The starting design is a 67-residue helical minibinder that rests its first and third helices against a bacterial archease domain-containing protein.

Target sequence: MNAPRWEHFPHQGDVGVRGLGASMEEAFCGAALALTATIADLDTVAPKERVEVKCSAPDKELLLVEWLNALVFEMATRQMLFSHFAVSIEDEHLVGEAWGEPVDRSKHDPAVEVKGATLSELHVERRPEGLWIAQCIVDV

Starting binder sequence: MSARERRRAAYAELLERLLATDGGVSDSEMEAYLLKVMDPAEADAYVAVLRRFYGYLNGVRKEYENQ

Modelled complex:
């Protein structure tokens, strides 16, 4: 099994997050990994505790934004970081699972606090070669 | 500007207003704005998503301010 692929891309003073995969679900998981990687080193976050989120939106691009903002909300309100994700999408309804642990500043050394995912550079699409991308700018 | 682009622009504008006014845009105001670019069923769906989106962002902001 391959881990979801992700990248950061530059955008002025904020951070672009991008997930890539063979499916929209894998790309959404990749975007969530990029989100966490903005905050902390993923390798330091143990996937101990499971959190479930449910999202829906009128299109797949707004669905991505809701997915990422639900994760930002859960990280902030639970004081957790997540390092592993599973996503199921059907008719613009998303059920997501995230695994992580409570933030420990000495262990995780968080670099920034993410204020939220934005509508800037927002794309969810399948490239001609079959690769899905899911991306947007996150406000730090 | 395409219909998709107009709908996205309207959504973004309403979100900015919600953030700038700490949620001071009523559902009827949002709906009236969205009806310029979409039908009533779509507008209802967008209002619901806008409230959730604002709720997430506002919740994060409040949480960080209270920590």
């Amino acid at each position: 099994m391959n881990a979801p692929r992700w990248e950061h891309f530059p955008h002025q003073g904020d951070v672009g997050v991008r997930g890539l995969g063979a499916s929209m679900e894998e790309a959404f998981c990749g975007a969530a990994l990029a989100l966490t990687a903005t905050i902390a080193d993923l390798d330091t976050v143990a996937p101990k505790e499971r959190v479930e989120v449910k999202c829906s939106a009128p299109d797949k691009e707004l669905l991505l934004v809701e997915w990422l903002n639900a994760l930002v909300f859960e990280m902030a309100t639970r004081q957790m970081l997540f390092s592993h994700f599973a996503v199921s999408i059907e008719d613009e309804h998303l059920v997501g699972e995230a695994w992580g642990e409570p933030v420990d500043r000495s262990k995780h050394d968080p670099a920034v606090e993410v204020k939220g995912a934005t509508l800037s550079e927002l794309h969810v699409e399948r490239r001609p070669e079959g690769l899905w991308i899911a991306q947007c700018i996150v406000d730090v | 500007m395409s219909a998709r682009e107009r709908r996205r622009a309207a959504y973004a504008e309403l979100l900015e207003r919600l953030l700038a006014t700490d949620g001071g845009v009523s559902d009827s105001e949002m709906e009236a704005y969205l009806l310029k670019v979409m039908d009533p069923a779509e507008a209802d769906a967008y209002v619901a998503v806008l409230r959730r989106f604002y709720g997430y962002l506002n919740g994060v902001r409040k949480e960080y301010e209270n920590q």

Every structure and binding outcome here is a computed prediction, with no experimental measurement behind it.

Helix 3 of the binder supplies most of the interface. Its Y46, V49 and R52 sit by the target's S56–P58 stretch, while F53, Y56, V60 and E63 follow the helical target surface from V65 to T77, and Y64 reaches the target loop at E113. From helix 1, R4 and R8 face an acidic patch formed by the target's D59 and E61, and Y11 lies against the target's L62 and L119. Each candidate is built on and compared with the template, the best design so far.

The first candidate is V49F, at a valine that touches the target's loop residues A57 and P58. The edit is computed to be strongly unfavorable. The binder cannot be placed reliably, so there are no contacts to explain why the ring fares badly in this background.

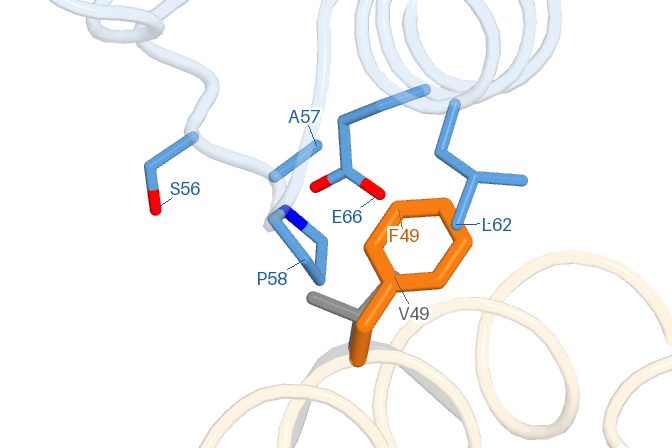
V49F, with the old side chain in gray, the new one in orange and target residues S56, A57, P58, L62 and E66 in blue. Dashes in these pictures mark polar contacts in a single prediction; the description keeps to bonds found in a majority of the models.

Y56D replaces a tyrosine that lies across the target's E66, N69, A70 and F73. It is predicted to diminish binding sharply, and no dependable pose emerges. Aspartate probably gives up broad ring packing while bringing a negative charge near E66.

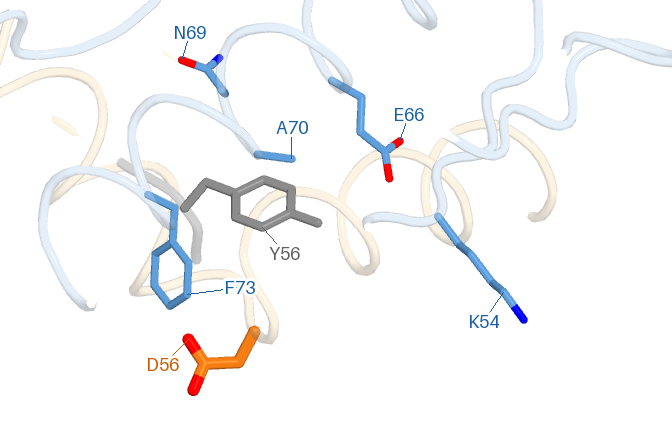
Y56D overlaid on the template's pose, near target E66, N69, A70 and F73.

Y64E changes the tyrosine that meets the target's A76 and E113. This is computed to be highly unfavorable, with the binder's placement left uncertain. Loss of the ring and repulsion from E113 are both plausible causes.

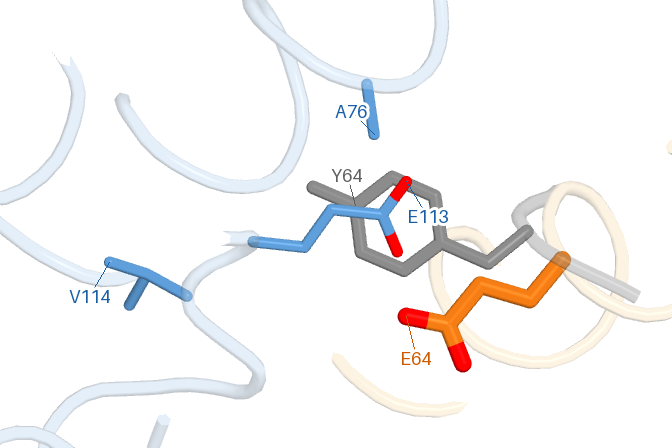
Y64E beside target A76, E113 and V114.

V60D alters a valine nestled among the target's V72, F73, A76 and K115. Predicted binding is greatly diminished, and the complex has no settled arrangement. A carboxylate would likely pay heavily to shed its water in this mostly nonpolar site.

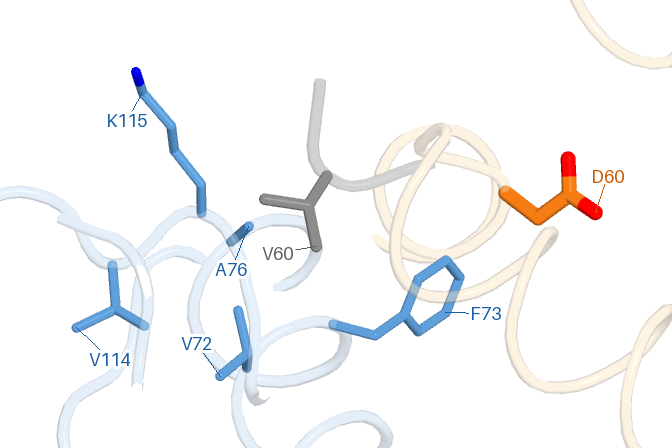
V60D overlaid on the template's pose, among target V72, F73, A76 and K115.

On helix 1, R8Y replaces an arginine that forms salt bridges with the target's D59 and E61 and leans on L62. The edit is predicted to boost binding. Y8 hydrogen-bonds to D59 and covers both L62 and L119, suggesting that a ring with a polar tip suits this border between acidic and hydrophobic surface. Elsewhere, the binder's A45 now meets target P58, and its F53 trades target N69 and L119 for E66. R8Y joins the template.

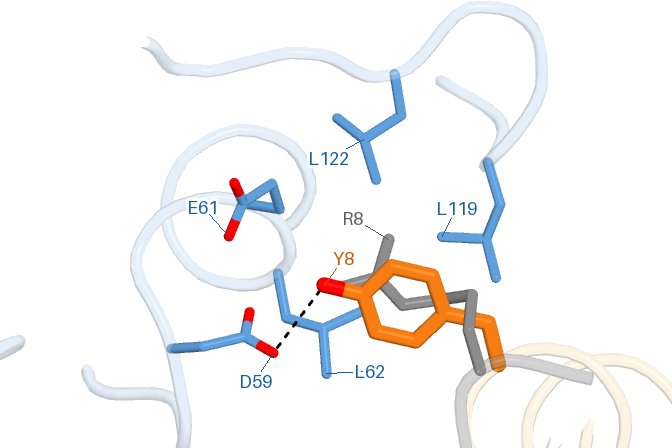
R8Y with target D59, E61, L62 and L119.

E42L edits a helix 3 glutamate that has no consistent contact with the target. The result is computed to be strongly unfavorable, and no trustworthy pose is found. The interface contacts do not account for this.

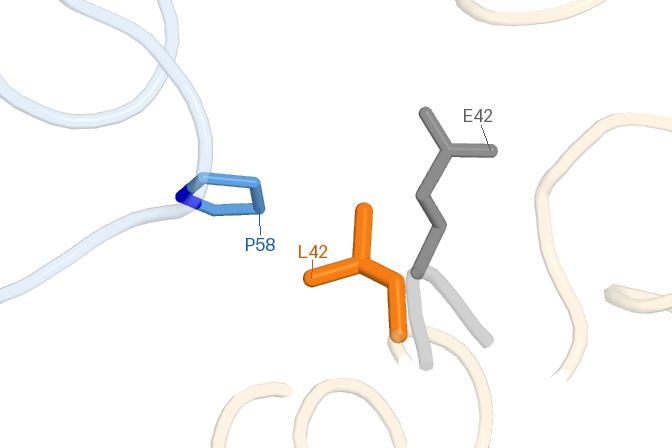
E42L overlaid on the template's pose, near target P58.

Y46V/F53L/V60Y spans helix 3. In the template, Y46 touches target P58 and L62, F53 touches V65 and E66, and V60 touches V72, F73 and A76. The combination is predicted to diminish binding greatly. V46 keeps only P58, L53 meets V65 and L119, and Y60 exchanges F73 for K115. The binder's R52 also loses a hydrogen bond to target S56. Thinner packing at 46 or crowding at 60 could contribute, but the edits cannot be separated.

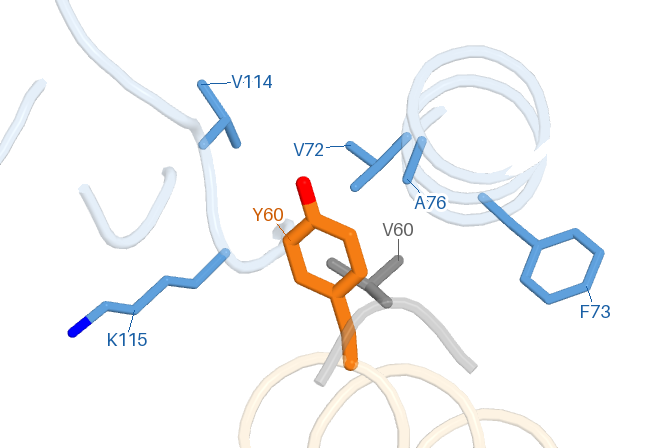
V60Y, from Y46V/F53L/V60Y, with target V72, F73, A76 and K115.

A45W/F53R/V60T changes the alanine beside target P58, the phenylalanine on V65 and E66, and the valine on V72, F73 and A76. Together they are computed to be highly unfavorable. With no reliable pose, the cost cannot be assigned to the added bulk, the new charge or the polar threonine.

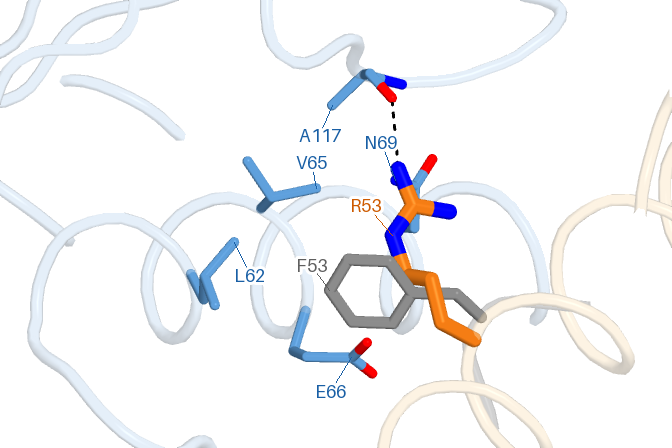
F53R, from A45W/F53R/V60T, with target L62, V65, E66 and N69.

Y64W enlarges a tyrosine that, in the current template, rests on target E113 and hydrogen-bonds to the backbone of V114. It is predicted to diminish binding. Tryptophan stays against E113 but lacks the backbone bond, which suggests that the tyrosine hydroxyl matters.

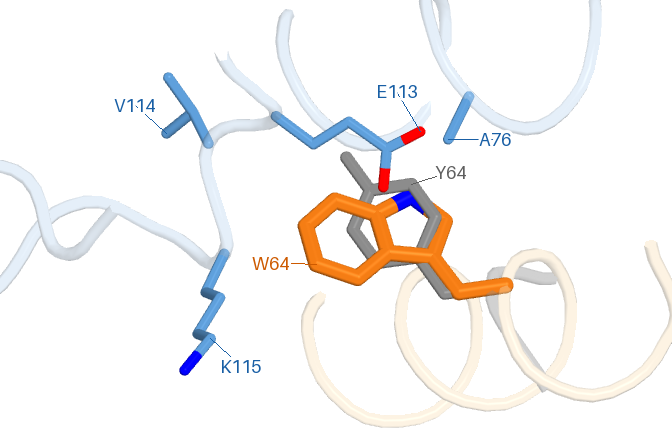
Y64W by target A76, E113, V114 and K115.

R4A trims the helix 1 arginine that lies against target E61 and forms a salt bridge with it. The edit is computed to be very unfavorable, leaving the binder without a well-defined position. That charge pair may help anchor this end of the interface.

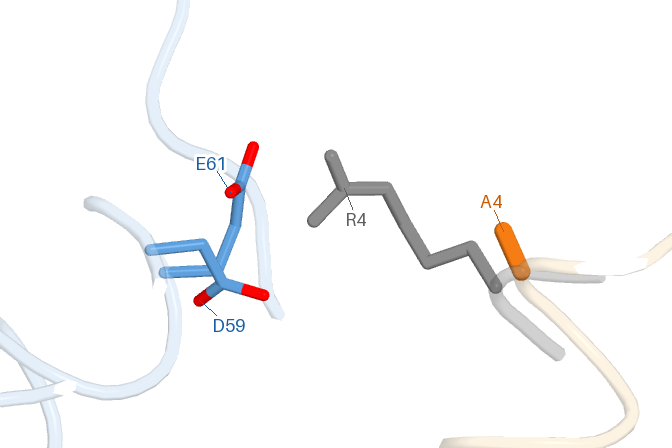
R4A overlaid on the template's pose, near target D59 and E61.

Y64N puts a small amide in place of the tyrosine at target E113 and V114. Binding is predicted to diminish steeply. N64 only grazes E113, and although asparagine can form hydrogen bonds, it seems too short to reach the V114 backbone.

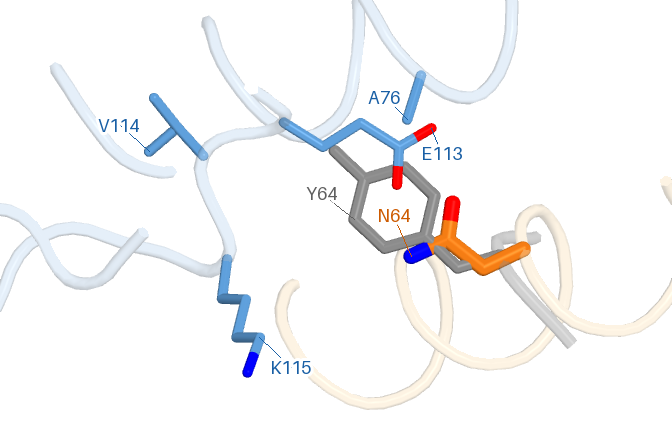
Y64N with target A76, E113, V114 and K115.

F53Q swaps the phenylalanine on target V65 and E66 for a polar side chain. This is predicted to boost binding greatly. Q53 remains against E66 and adds a hydrogen bond to N69, while the binder's Y64 regains contact with target A76. A neutral amide probably matches these polar neighbors better than a phenyl ring does. The template now carries R8Y/F53Q.

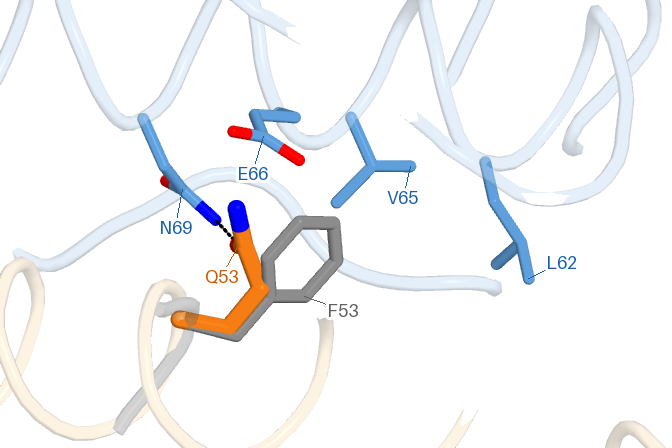
F53Q among target L62, V65, E66 and N69.

R4K/V49F/E63V edits the arginine paired with target E61, the valine on P58, and the glutamate on A76 and T77. The set is computed to be favorable. K4 preserves the salt bridge, F49 spreads over A57, P58, L62 and E66, and V63 keeps A76 and T77. The binder's Q53 also gains a hydrogen bond to target E66. Wider packing at 49 may help, though no edit can be credited alone. V49F by itself was strongly unfavorable in the starting design, so its effect appears to depend on the surrounding sequence. All three edits enter the template.

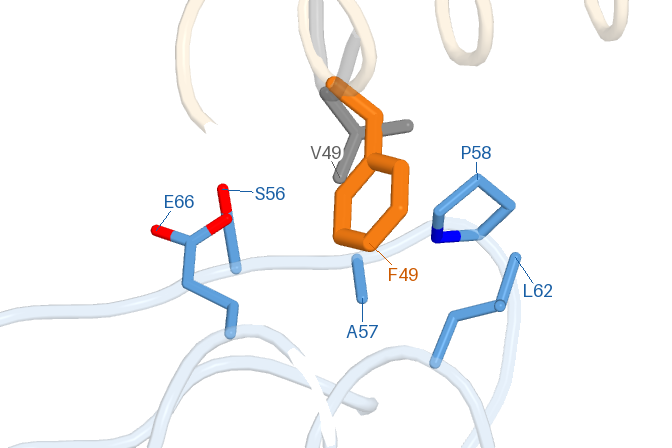
V49F, from R4K/V49F/E63V, with target A57, P58, L62 and E66.

F49I/V60Y/V63F replaces the ring on target A57, P58, L62 and E66, along with the valines that together cover V72, F73, A76 and T77. It is predicted to diminish binding severely. Yet I49 keeps the same partners, Y60 hydrogen-bonds to E113 and the V114 backbone, and F63 extends to Q79. Against these gains, Y60 leaves F73, the binder's Y64 loses its own bond to V114, and its K4 sits near the target's like-charged K60. One reading is that a large residue at 60 competes with Y64 for the loop.

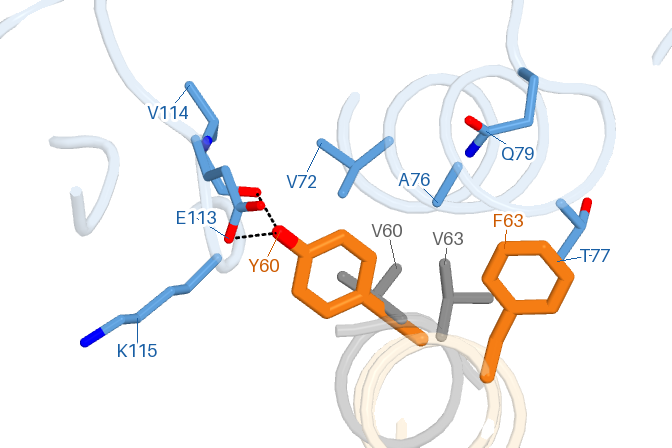
V60Y and V63F, from F49I/V60Y/V63F, with target V72, A76, T77, Q79, E113 and V114.

Y8V/Y46F/Y56W changes the tyrosines at target D59, L62 and L119 (position 8), at P58 and L62 (46), and at E66, N69, A70 and F73 (56). The candidate is computed to be unfavorable. V8 retains only L119, F46 shifts from P58 to L119, and W56 loses E66. Helix 1 gains polar contacts through K4 and R7, but the binder's F49 comes away from target A57 and P58. The lost packing may outweigh those gains, with each edit's share unknown.

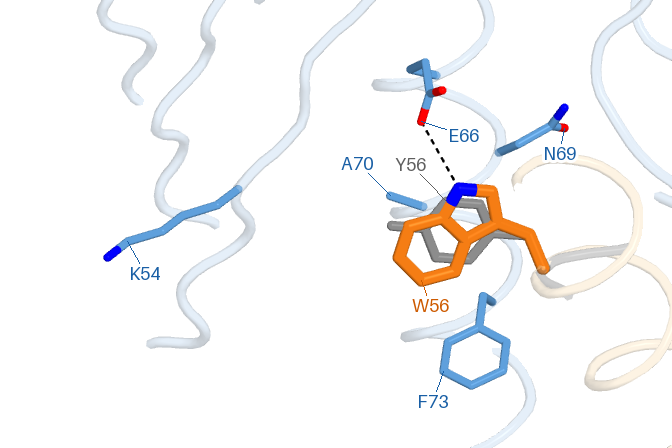
Y56W, from Y8V/Y46F/Y56W, with target E66, N69, A70 and F73.

Y56F removes just the hydroxyl from the ring on target E66, N69, A70 and F73. Predicted binding is essentially unchanged. F56 has the same partners, implying that the ring does the work here. The template keeps Y56.

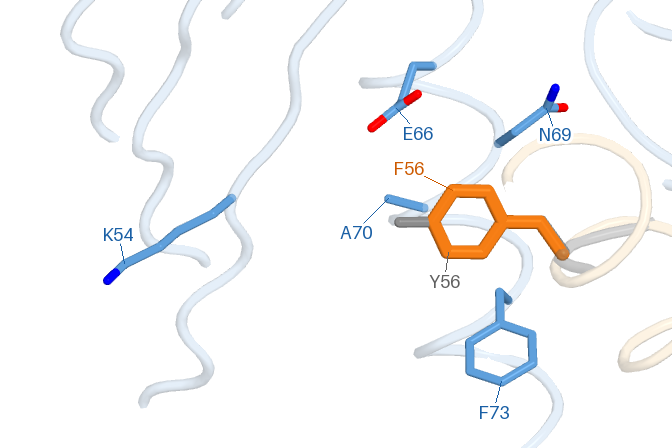
Y56F against target E66, N69, A70 and F73.

G55L/Y56W/V60F enlarges a glycine that brushes target F73, the tyrosine across E66, N69, A70 and F73, and the valine on V72, F73 and A76. This is computed to be strongly unfavorable. L55 finds no lasting partner, W56 holds only A70 and F73, and F60 scarcely reaches F73. Farther along the binder, V63 loses target A76 and Y64 loses its bond to V114. The combined bulk may hold helix 3 away from the target.

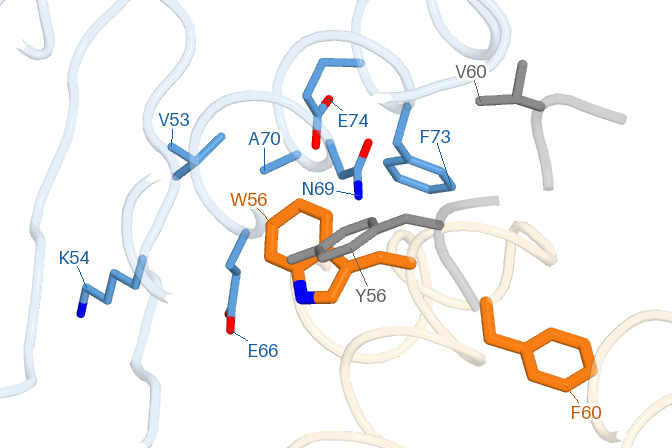
Y56W and V60F, from G55L/Y56W/V60F, with target E66, N69, A70, F73 and E74.

The best design overall is R4K/R8Y/V49F/F53Q/E63V, which has a confidently modelled interface and is predicted to bind far better than the starting design.

Final binder sequence: MSAKERRYAAYAELLERLLATDGGVSDSEMEAYLLKVMDPAEADAYVAFLRRQYGYLNGVRKVYENQ

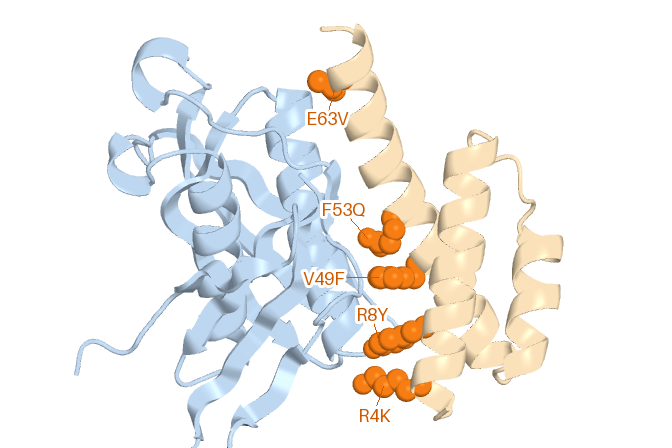
The final complex, with the target in pale blue, the binder in pale orange and the side chains that differ from the start as orange spheres.

Against this target, the predictions favor a closely fitted helix 3 whose chemistry follows the surface beneath it. They favor tyrosine or phenylalanine at binder position 56, a compact valine at 60 for the target's V72, F73 and A76, and tyrosine at 64 to reach the V114 backbone. At 53, glutamine is preferred over phenylalanine beside the target's polar E66 and N69. The best design also has R52 linking target S56 and E66, Y46 and F49 covering P58 and L62, and V63 on A76 and T77, though none of these is shown to help in isolation. On helix 1, the predictions favor a positive side chain at 4 for target E61, and tyrosine at 8 where D59 borders L62 and L119.

They disfavor acidic residues at binder positions 56, 60 and 64, tryptophan or asparagine at 64, alanine at 4 and, for unclear reasons, leucine at 42. Every combination with an aromatic residue at 60 or tryptophan at 56 also ranks below its template, so extra bulk at those positions warrants caution even when it brings new contacts.